An arginine stands at one end of the site on this target, an anti-sigma-factor antagonist from Cyanobacteriota, presenting a positive charge beside a helical surface rich in leucine, isoleucine and valine. The starting design, an 86-residue minibinder, covers that surface with its second and third helices and a loop. All structures and outcomes here are computed, and none has been measured in a laboratory.

Target sequence: MRSVETSVKVVRPVGALTSANVDAFKEEMIHAITSTSANEVAIDMAAVDSVDNSGLIALLAGCDTAKRHRKRLSLCDVAPRVRIVFELAQLDRAVSMVDSQELQAA

Starting binder sequence: MSERLKKLIKEFKELIEEKVPEYSEDVDAAMDFEVERFFKAGPEEKKEMLRYLSKRMNKFLRKNAGDDPELKEIFDEIIEEFKKVI

Predicted complex (target, then binder):
Amino acid sequence: MRSVETSVKVVRPVGALTSANVDAFKEEMIHAITSTSANEVAIDMAAVDSVDNSGLIALLAGCDTAKRHRKRLSLCDVAPRVRIVFELAQLDRAVSMVDSQELQAA
Amino acid sequence: MSERLKKLIKEFKELIEEKVPEYSEDVDAAMDFEVERFFKAGPEEKKEMLRYLSKRMNKFLRKNAGDDPELKEIFDEIIEEFKKVI
């Protein structure tokens, strides 16, 4: 059945993931992971323009939580600038970064 | 973390701010994250983390800093200091 081929819970942070606002994002992400019946949680990063150390730590905590709950956690549509931070910080070794076939060929 | 490593990282961040200011905050965030995780990691993970850090930062410097020899020299020293604590 095409309509249920993959159930994915999506979390959509906006703006900077910094100490000023990361706690709310972390709570939403962890709640999504622990409460969803879906096998995968995707963090839609399209509206995220920067990530500092606090944001990186929160994402890592999400990865650990997803592993404990046997869910897959992925980051989608990571902006090129933010991807540089993730690659330098090696976050991609802990979480899947999917371009989602780049939702758009843009 | 040794005083020499702290000094080298500070110098590296300052040179990045001077030479590649558009990425200064990005490099700061990544280095702070890496340092914190590196010292908590076991020996095998430290080796992998260092291999990835070396590969990825060198790629970044070639692409965004023109393979600046001063930045590369300081970064090579940082890598050597990290190796001492594996």

## Candidate 1: position 45

Mutating the binder's glutamate 45 to arginine is predicted to destabilize the complex. Glu45, on helix 3, forms a salt bridge with the target's Arg93, whereas the arginine finds no lasting partner. The likely cost is trading an attractive pair for like charges, and the starting sequence remains the working design.

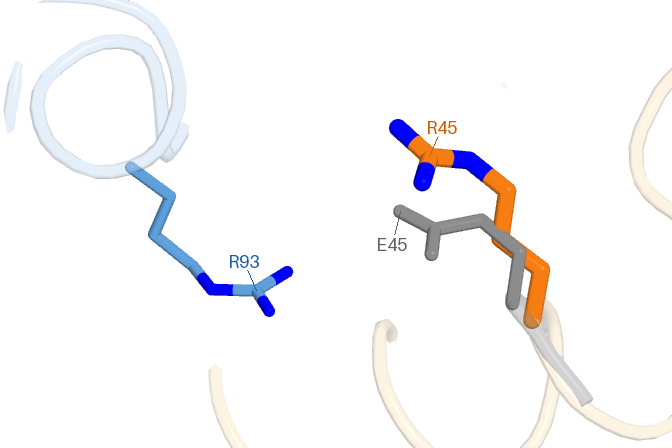
Glutamate 45 to arginine beside the target's Arg93, with the old side chain gray, the new one orange and the target blue. Dashes in these pictures mark polar contacts in a single prediction; the discussion ignores those that don't recur across predictions.

## Candidate 2: positions 26, 52 and 74

Aspartate 26 to glutamate, tyrosine 52 to glutamine and isoleucine 74 to valine are together expected to raise affinity. On helix 2, Glu26 keeps the salt bridge to the target's Arg81 and the contact with Val85, and its longer chain now also lies against that arginine. Gln52 meets the target's Gln90 and Arg93 as the tyrosine did, while position 74, on helix 4, makes no persistent contact either way. The binder's Arg56 also shifts its packing from the target's Glu87 to Gln90.

The extra reach of Glu26 is a plausible explanation, but the mutations cannot be credited separately. All three enter the working design.

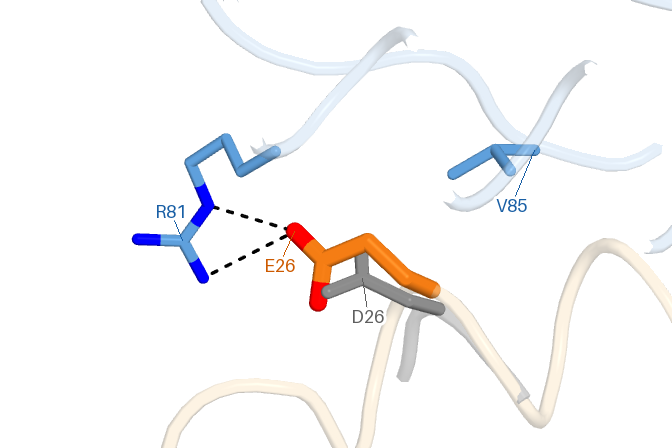
Aspartate 26 to glutamate, with the target's Arg81 and Val85.

## Candidate 3: positions 30, 32 and 37

With alanine 30 to proline, aspartate 32 to asparagine and arginine 37 to isoleucine, the modelled grip is far looser. In the working design, Ala30 nestles against the target's Leu88 and Ala89, Asp32 against its Asn53, and Arg37 against its Leu60. The variant cannot be placed reliably on the target. I suspect the proline, which removes a backbone hydrogen bond within helix 2, although this candidate does not isolate it. None of these mutations is kept.

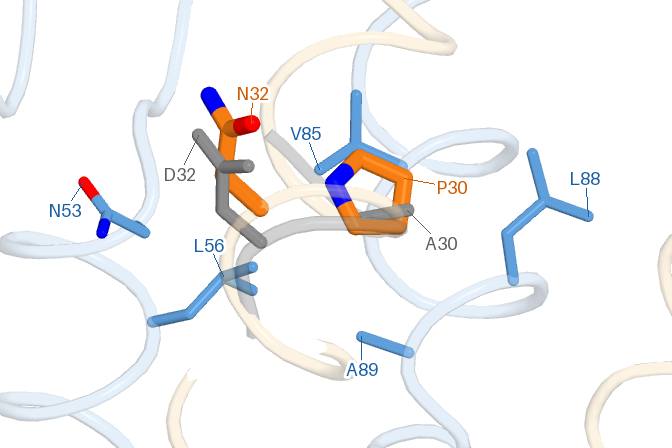
Alanine 30 to proline and aspartate 32 to asparagine, with the target's Asn53, Leu56, Val85, Leu88 and Ala89.

## Candidate 4: position 52

Glutamine 52 to leucine leaves the predicted stability of the complex about the same. Leucine rests against the target's Gln90 and Arg93 much as glutamine does, although the binder's Arg56 stops packing against Gln90. The amide therefore seems dispensable, but with no gain from replacing it, Gln52 stays.

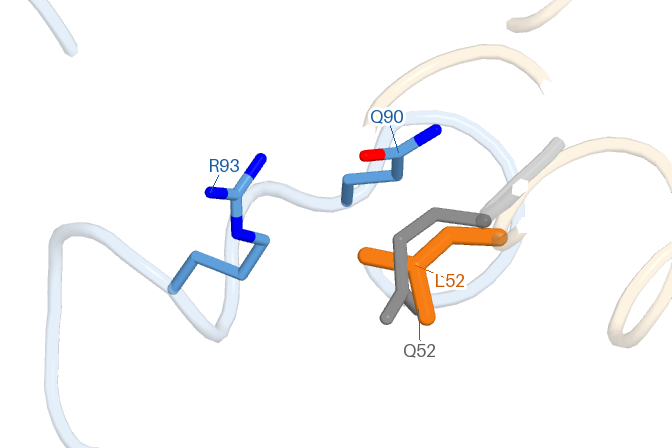
Glutamine 52 to leucine, with the target's Gln90 and Arg93.

## Candidate 5: position 32

Aspartate 32 to asparagine, now alone, is expected to leave affinity intact. Both side chains sit against the target's Asn53, so the charge appears to contribute little. This points to position 30, position 37 or the combination as the trouble in candidate 3. Asp32 is retained.

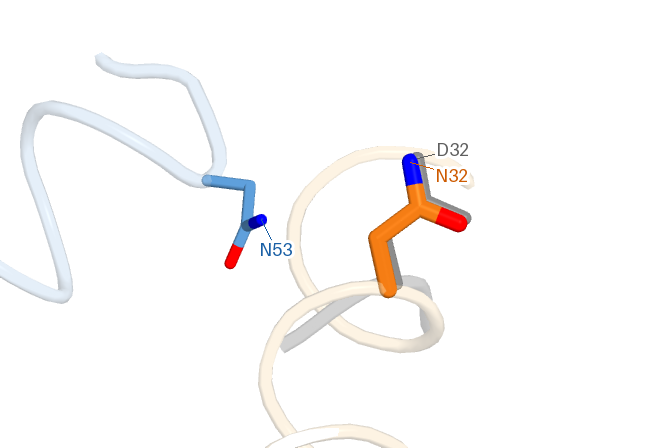
Aspartate 32 to asparagine, next to the target's Asn53.

## Candidate 6: position 37

The arginine 37 to serine variant has a predicted grip about as tight as before. Serine gives up the arginine's contact with the target's Leu60 and makes no regular contact in its place, suggesting that the interface depends little on this side chain. The working design is unchanged.

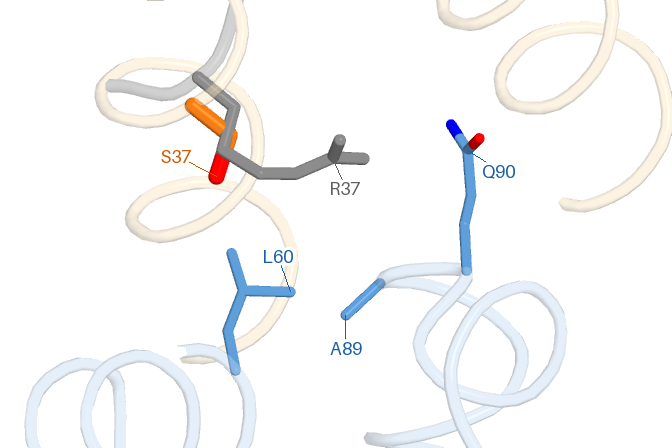
Arginine 37 to serine, with the target's Leu60, Ala89 and Gln90.

## Candidate 7: position 33

Phenylalanine 33 to methionine is computed to destabilize the complex severely. The ring projects from helix 2 into a hydrophobic patch formed by the target's Leu56, Ile57, Leu60 and Ala89; with methionine, no convincing bound arrangement emerges. Since methionine is also hydrophobic, I infer that the patch needs the breadth and rigidity of the ring. Phe33 stays.

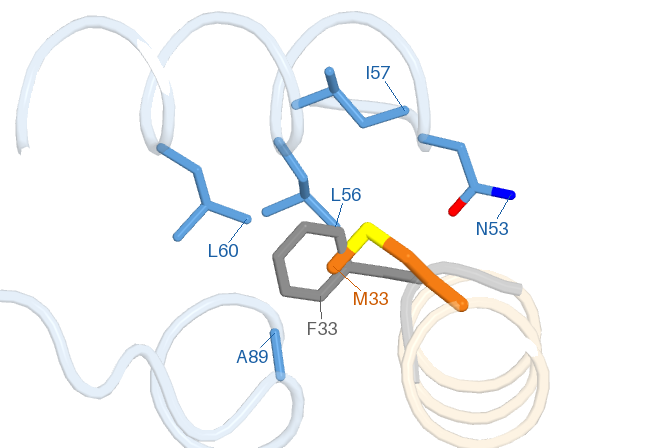
Phenylalanine 33 to methionine, among the target's Asn53, Leu56, Ile57, Leu60 and Ala89.

## Candidate 8: position 32

Aspartate 32 to serine is expected to leave affinity much as it is. Even this shorter side chain touches the target's Asn53, so aspartate, asparagine and serine look interchangeable here. The mutation is not carried forward.

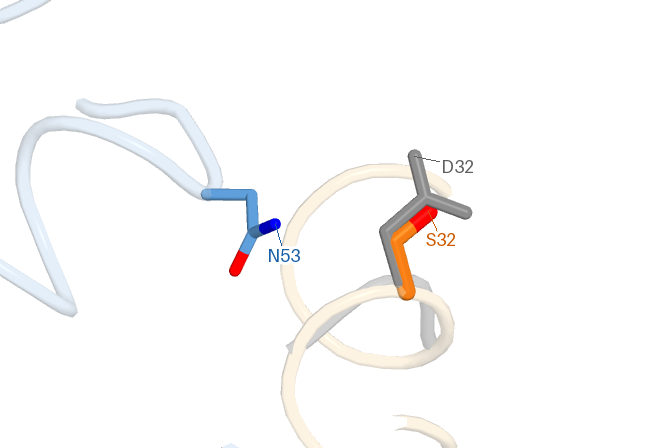
Aspartate 32 to serine, next to the target's Asn53.

## Candidate 9: position 26

Glutamate 26 to arginine makes the modelled grip much looser. The new side chain still lies against the target's Val85, but both the salt bridge and the packing with its Arg81 disappear. Bringing a positive charge toward that arginine probably adds repulsion to the lost attraction. Glu26 remains.

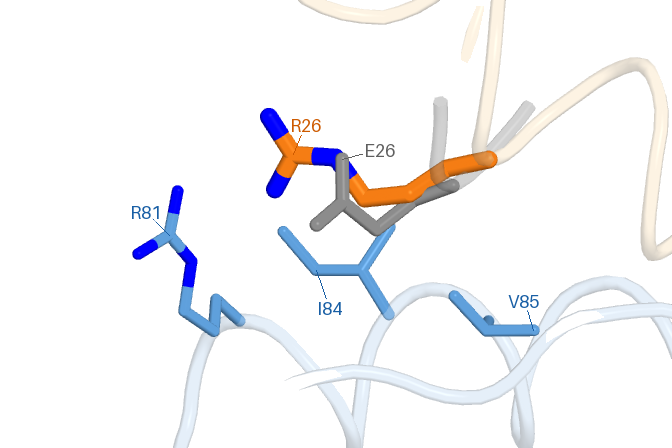
Glutamate 26 to arginine, with the target's Arg81, Ile84 and Val85.

## Candidate 10: position 37

Arginine 37 to asparagine leaves the complex about as stable in the prediction. Asparagine only grazes the target's Leu60, and elsewhere the salt bridge from the binder's Glu45 to the target's Arg93, not a steady feature of the working design, reappears. As with serine, shortening this side chain seems to cost little. Arg37 is retained.

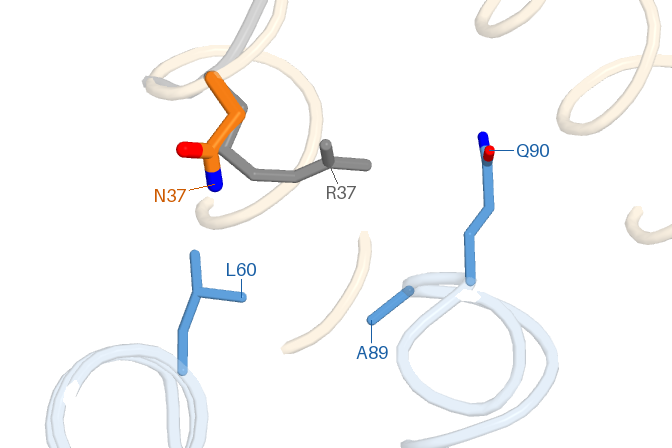
Arginine 37 to asparagine, with the target's Leu60, Ala89 and Gln90.

## Candidate 11: position 22

Glutamate 22 to tryptophan is expected to lower affinity sharply. Glu22 sits in the loop before helix 2 and makes a backbone hydrogen bond to the target's Arg81, while the variant has no trustworthy placement. A backbone bond need not depend on the side chain, so that contact does not explain the result. The bulky indole may disturb the loop, or the negative charge near Arg81 may be missed. The mutation is dropped.

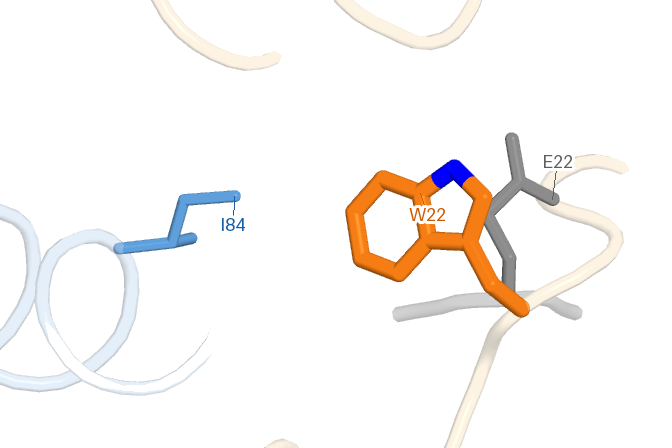
Glutamate 22 to tryptophan, with the variant laid onto the earlier design's pose near the target's Ile84.

## Candidate 12: positions 26, 30 and 52

Combining glutamate 26 to phenylalanine, alanine 30 to tryptophan and glutamine 52 to leucine greatly loosens the predicted grip, and the binder's position becomes uncertain. Phenylalanine cannot replace the salt bridge to the target's Arg81, and tryptophan probably crowds the space where alanine meets the target's Leu88 and Ala89. Leu52 is tolerated alone, so suspicion falls on the other two, without distinguishing them. The working design stands.

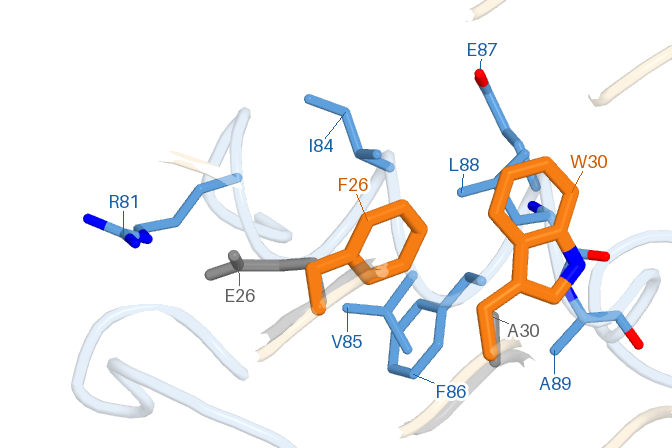
Glutamate 26 to phenylalanine and alanine 30 to tryptophan, laid onto the earlier design's pose, with the target's Arg81 and Ile84 through Ala89.

## Candidate 13: position 23

Tyrosine 23 to phenylalanine leaves computed stability essentially unchanged. From the binder's loop, either ring leans on the target's Arg81 and Ile84, which suggests that the hydroxyl adds little. Tyr23 stays.

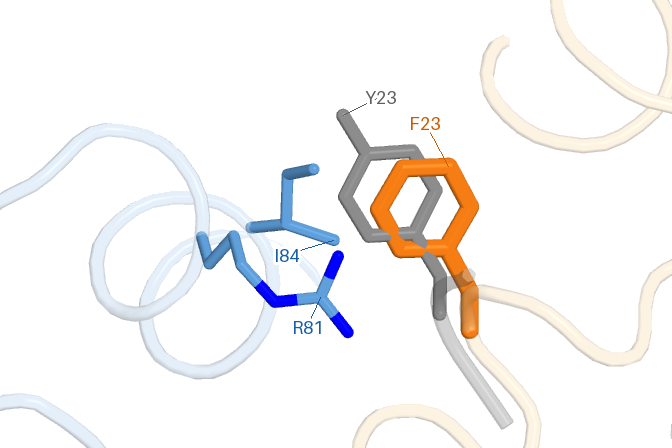
Tyrosine 23 to phenylalanine, with the target's Arg81 and Ile84.

## Candidate 14: position 23

Tyrosine 23 to leucine is expected to preserve affinity. Leucine loses touch with the target's Arg81 but still reaches Ile84. Hydrophobic contact with that isoleucine, common to all three side chains, may be all this position needs to provide. The working design again keeps tyrosine.

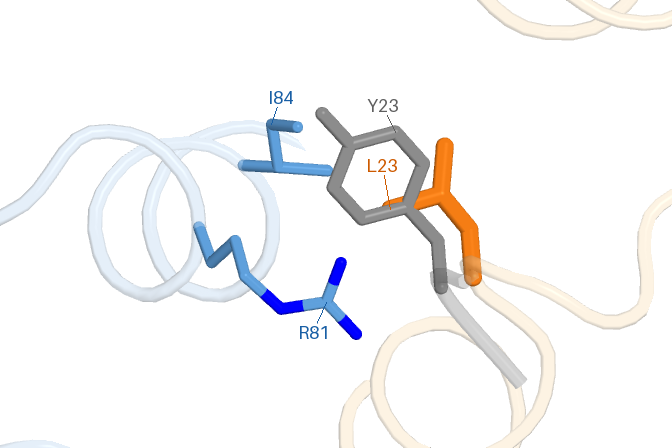
Tyrosine 23 to leucine, with the target's Arg81 and Ile84.

## Candidate 15: position 36

The glutamate 36 to tyrosine variant is predicted to grip more tightly. On helix 2, it exchanges a hydrogen bond to the target's Asn53 for packing against Ile57, and the bridge from the binder's Glu45 to the target's Arg93 returns. That bridge also returns in candidate 10 without a net benefit, so I favor the ring as the explanation: it may extend the hydrophobic cover provided by the binder's Phe33. Tyr36 joins the working design.

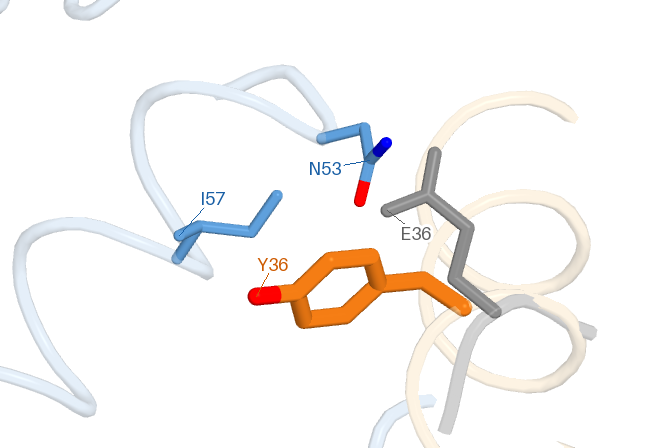
Glutamate 36 to tyrosine, with the target's Asn53 and Ile57.

## Candidate 16: position 34

Glutamate 34 to valine is predicted to stabilize the complex. The glutamate, on helix 2, touches the target's Ala89 and Gln90 and hydrogen bonds to the latter; valine keeps only the Ala89 contact. The contacts alone do not account for the gain. Perhaps a small nonpolar group fits beside the alanine without the cost of partly stripping water from a charge. Val34 is carried forward.

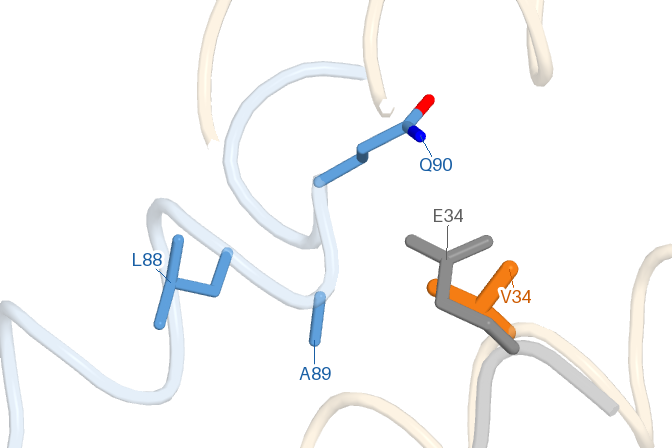
Glutamate 34 to valine, with the target's Leu88, Ala89 and Gln90.

## Candidate 17: position 54

Serine 54 to arginine is expected to make no appreciable difference to affinity. Although the position is on helix 3, neither side chain engages the target consistently, which probably explains the indifference. Ser54 stays.

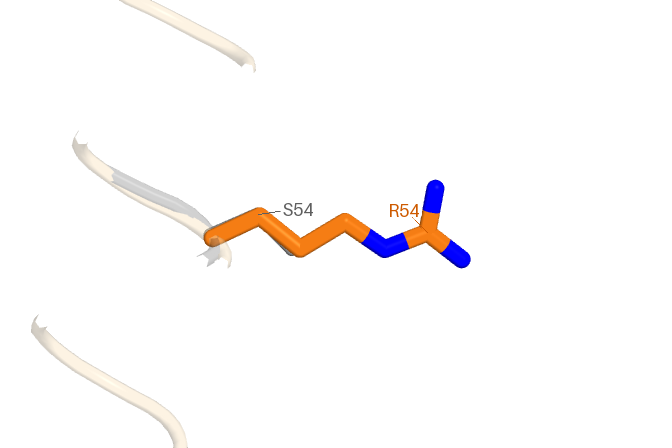
Serine 54 to arginine, with no target residue close enough to be drawn.

## What the target wants

The best design overall is candidate 16, which is predicted to bind far better than the start and has a confidently modelled interface. It carries aspartate 26 to glutamate, glutamate 34 to valine, glutamate 36 to tyrosine, tyrosine 52 to glutamine and isoleucine 74 to valine.

Final binder sequence: MSERLKKLIKEFKELIEEKVPEYSEEVDAAMDFVVYRFFKAGPEEKKEMLRQLSKRMNKFLRKNAGDDPELKEVFDEIIEEFKKVI

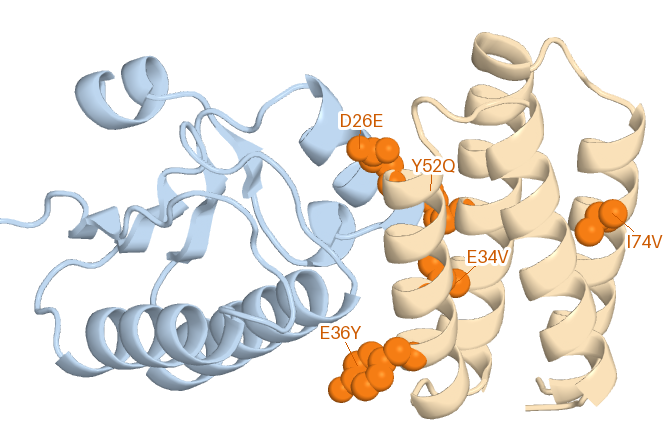
The final complex, with the target pale blue, the binder pale orange and the side chains that differ from the start as orange spheres.

The predictions favor a hydrophobic center on the binder's helix 2: the ring of Phe33 against the target's Leu56, Ile57, Leu60 and Ala89, flanked by Tyr36 on Ile57 and Val34 on Ala89. Position 30 probably needs to stay small and helix-friendly, though it is only ever changed alongside other positions. On helix 3, Met57 and Phe60 cover the target's Leu88, and Arg56 pairs with its Asp92, but no mutation tests their importance.

Around that center, the predictions favor acidic residues facing the target's arginines, with Glu26 opposite Arg81 and Glu45 opposite Arg93. There is latitude elsewhere on the binder: position 23 accepts phenylalanine or leucine, positions 32 and 37 accept small polar residues, position 52 accepts leucine, and position 54 accepts arginine. The changes to avoid are reversing the charge at 26 or 45, replacing the ring at 33 with methionine, putting tryptophan at 22 and, less certainly, introducing an aromatic residue at 26 or proline or bulk at 30.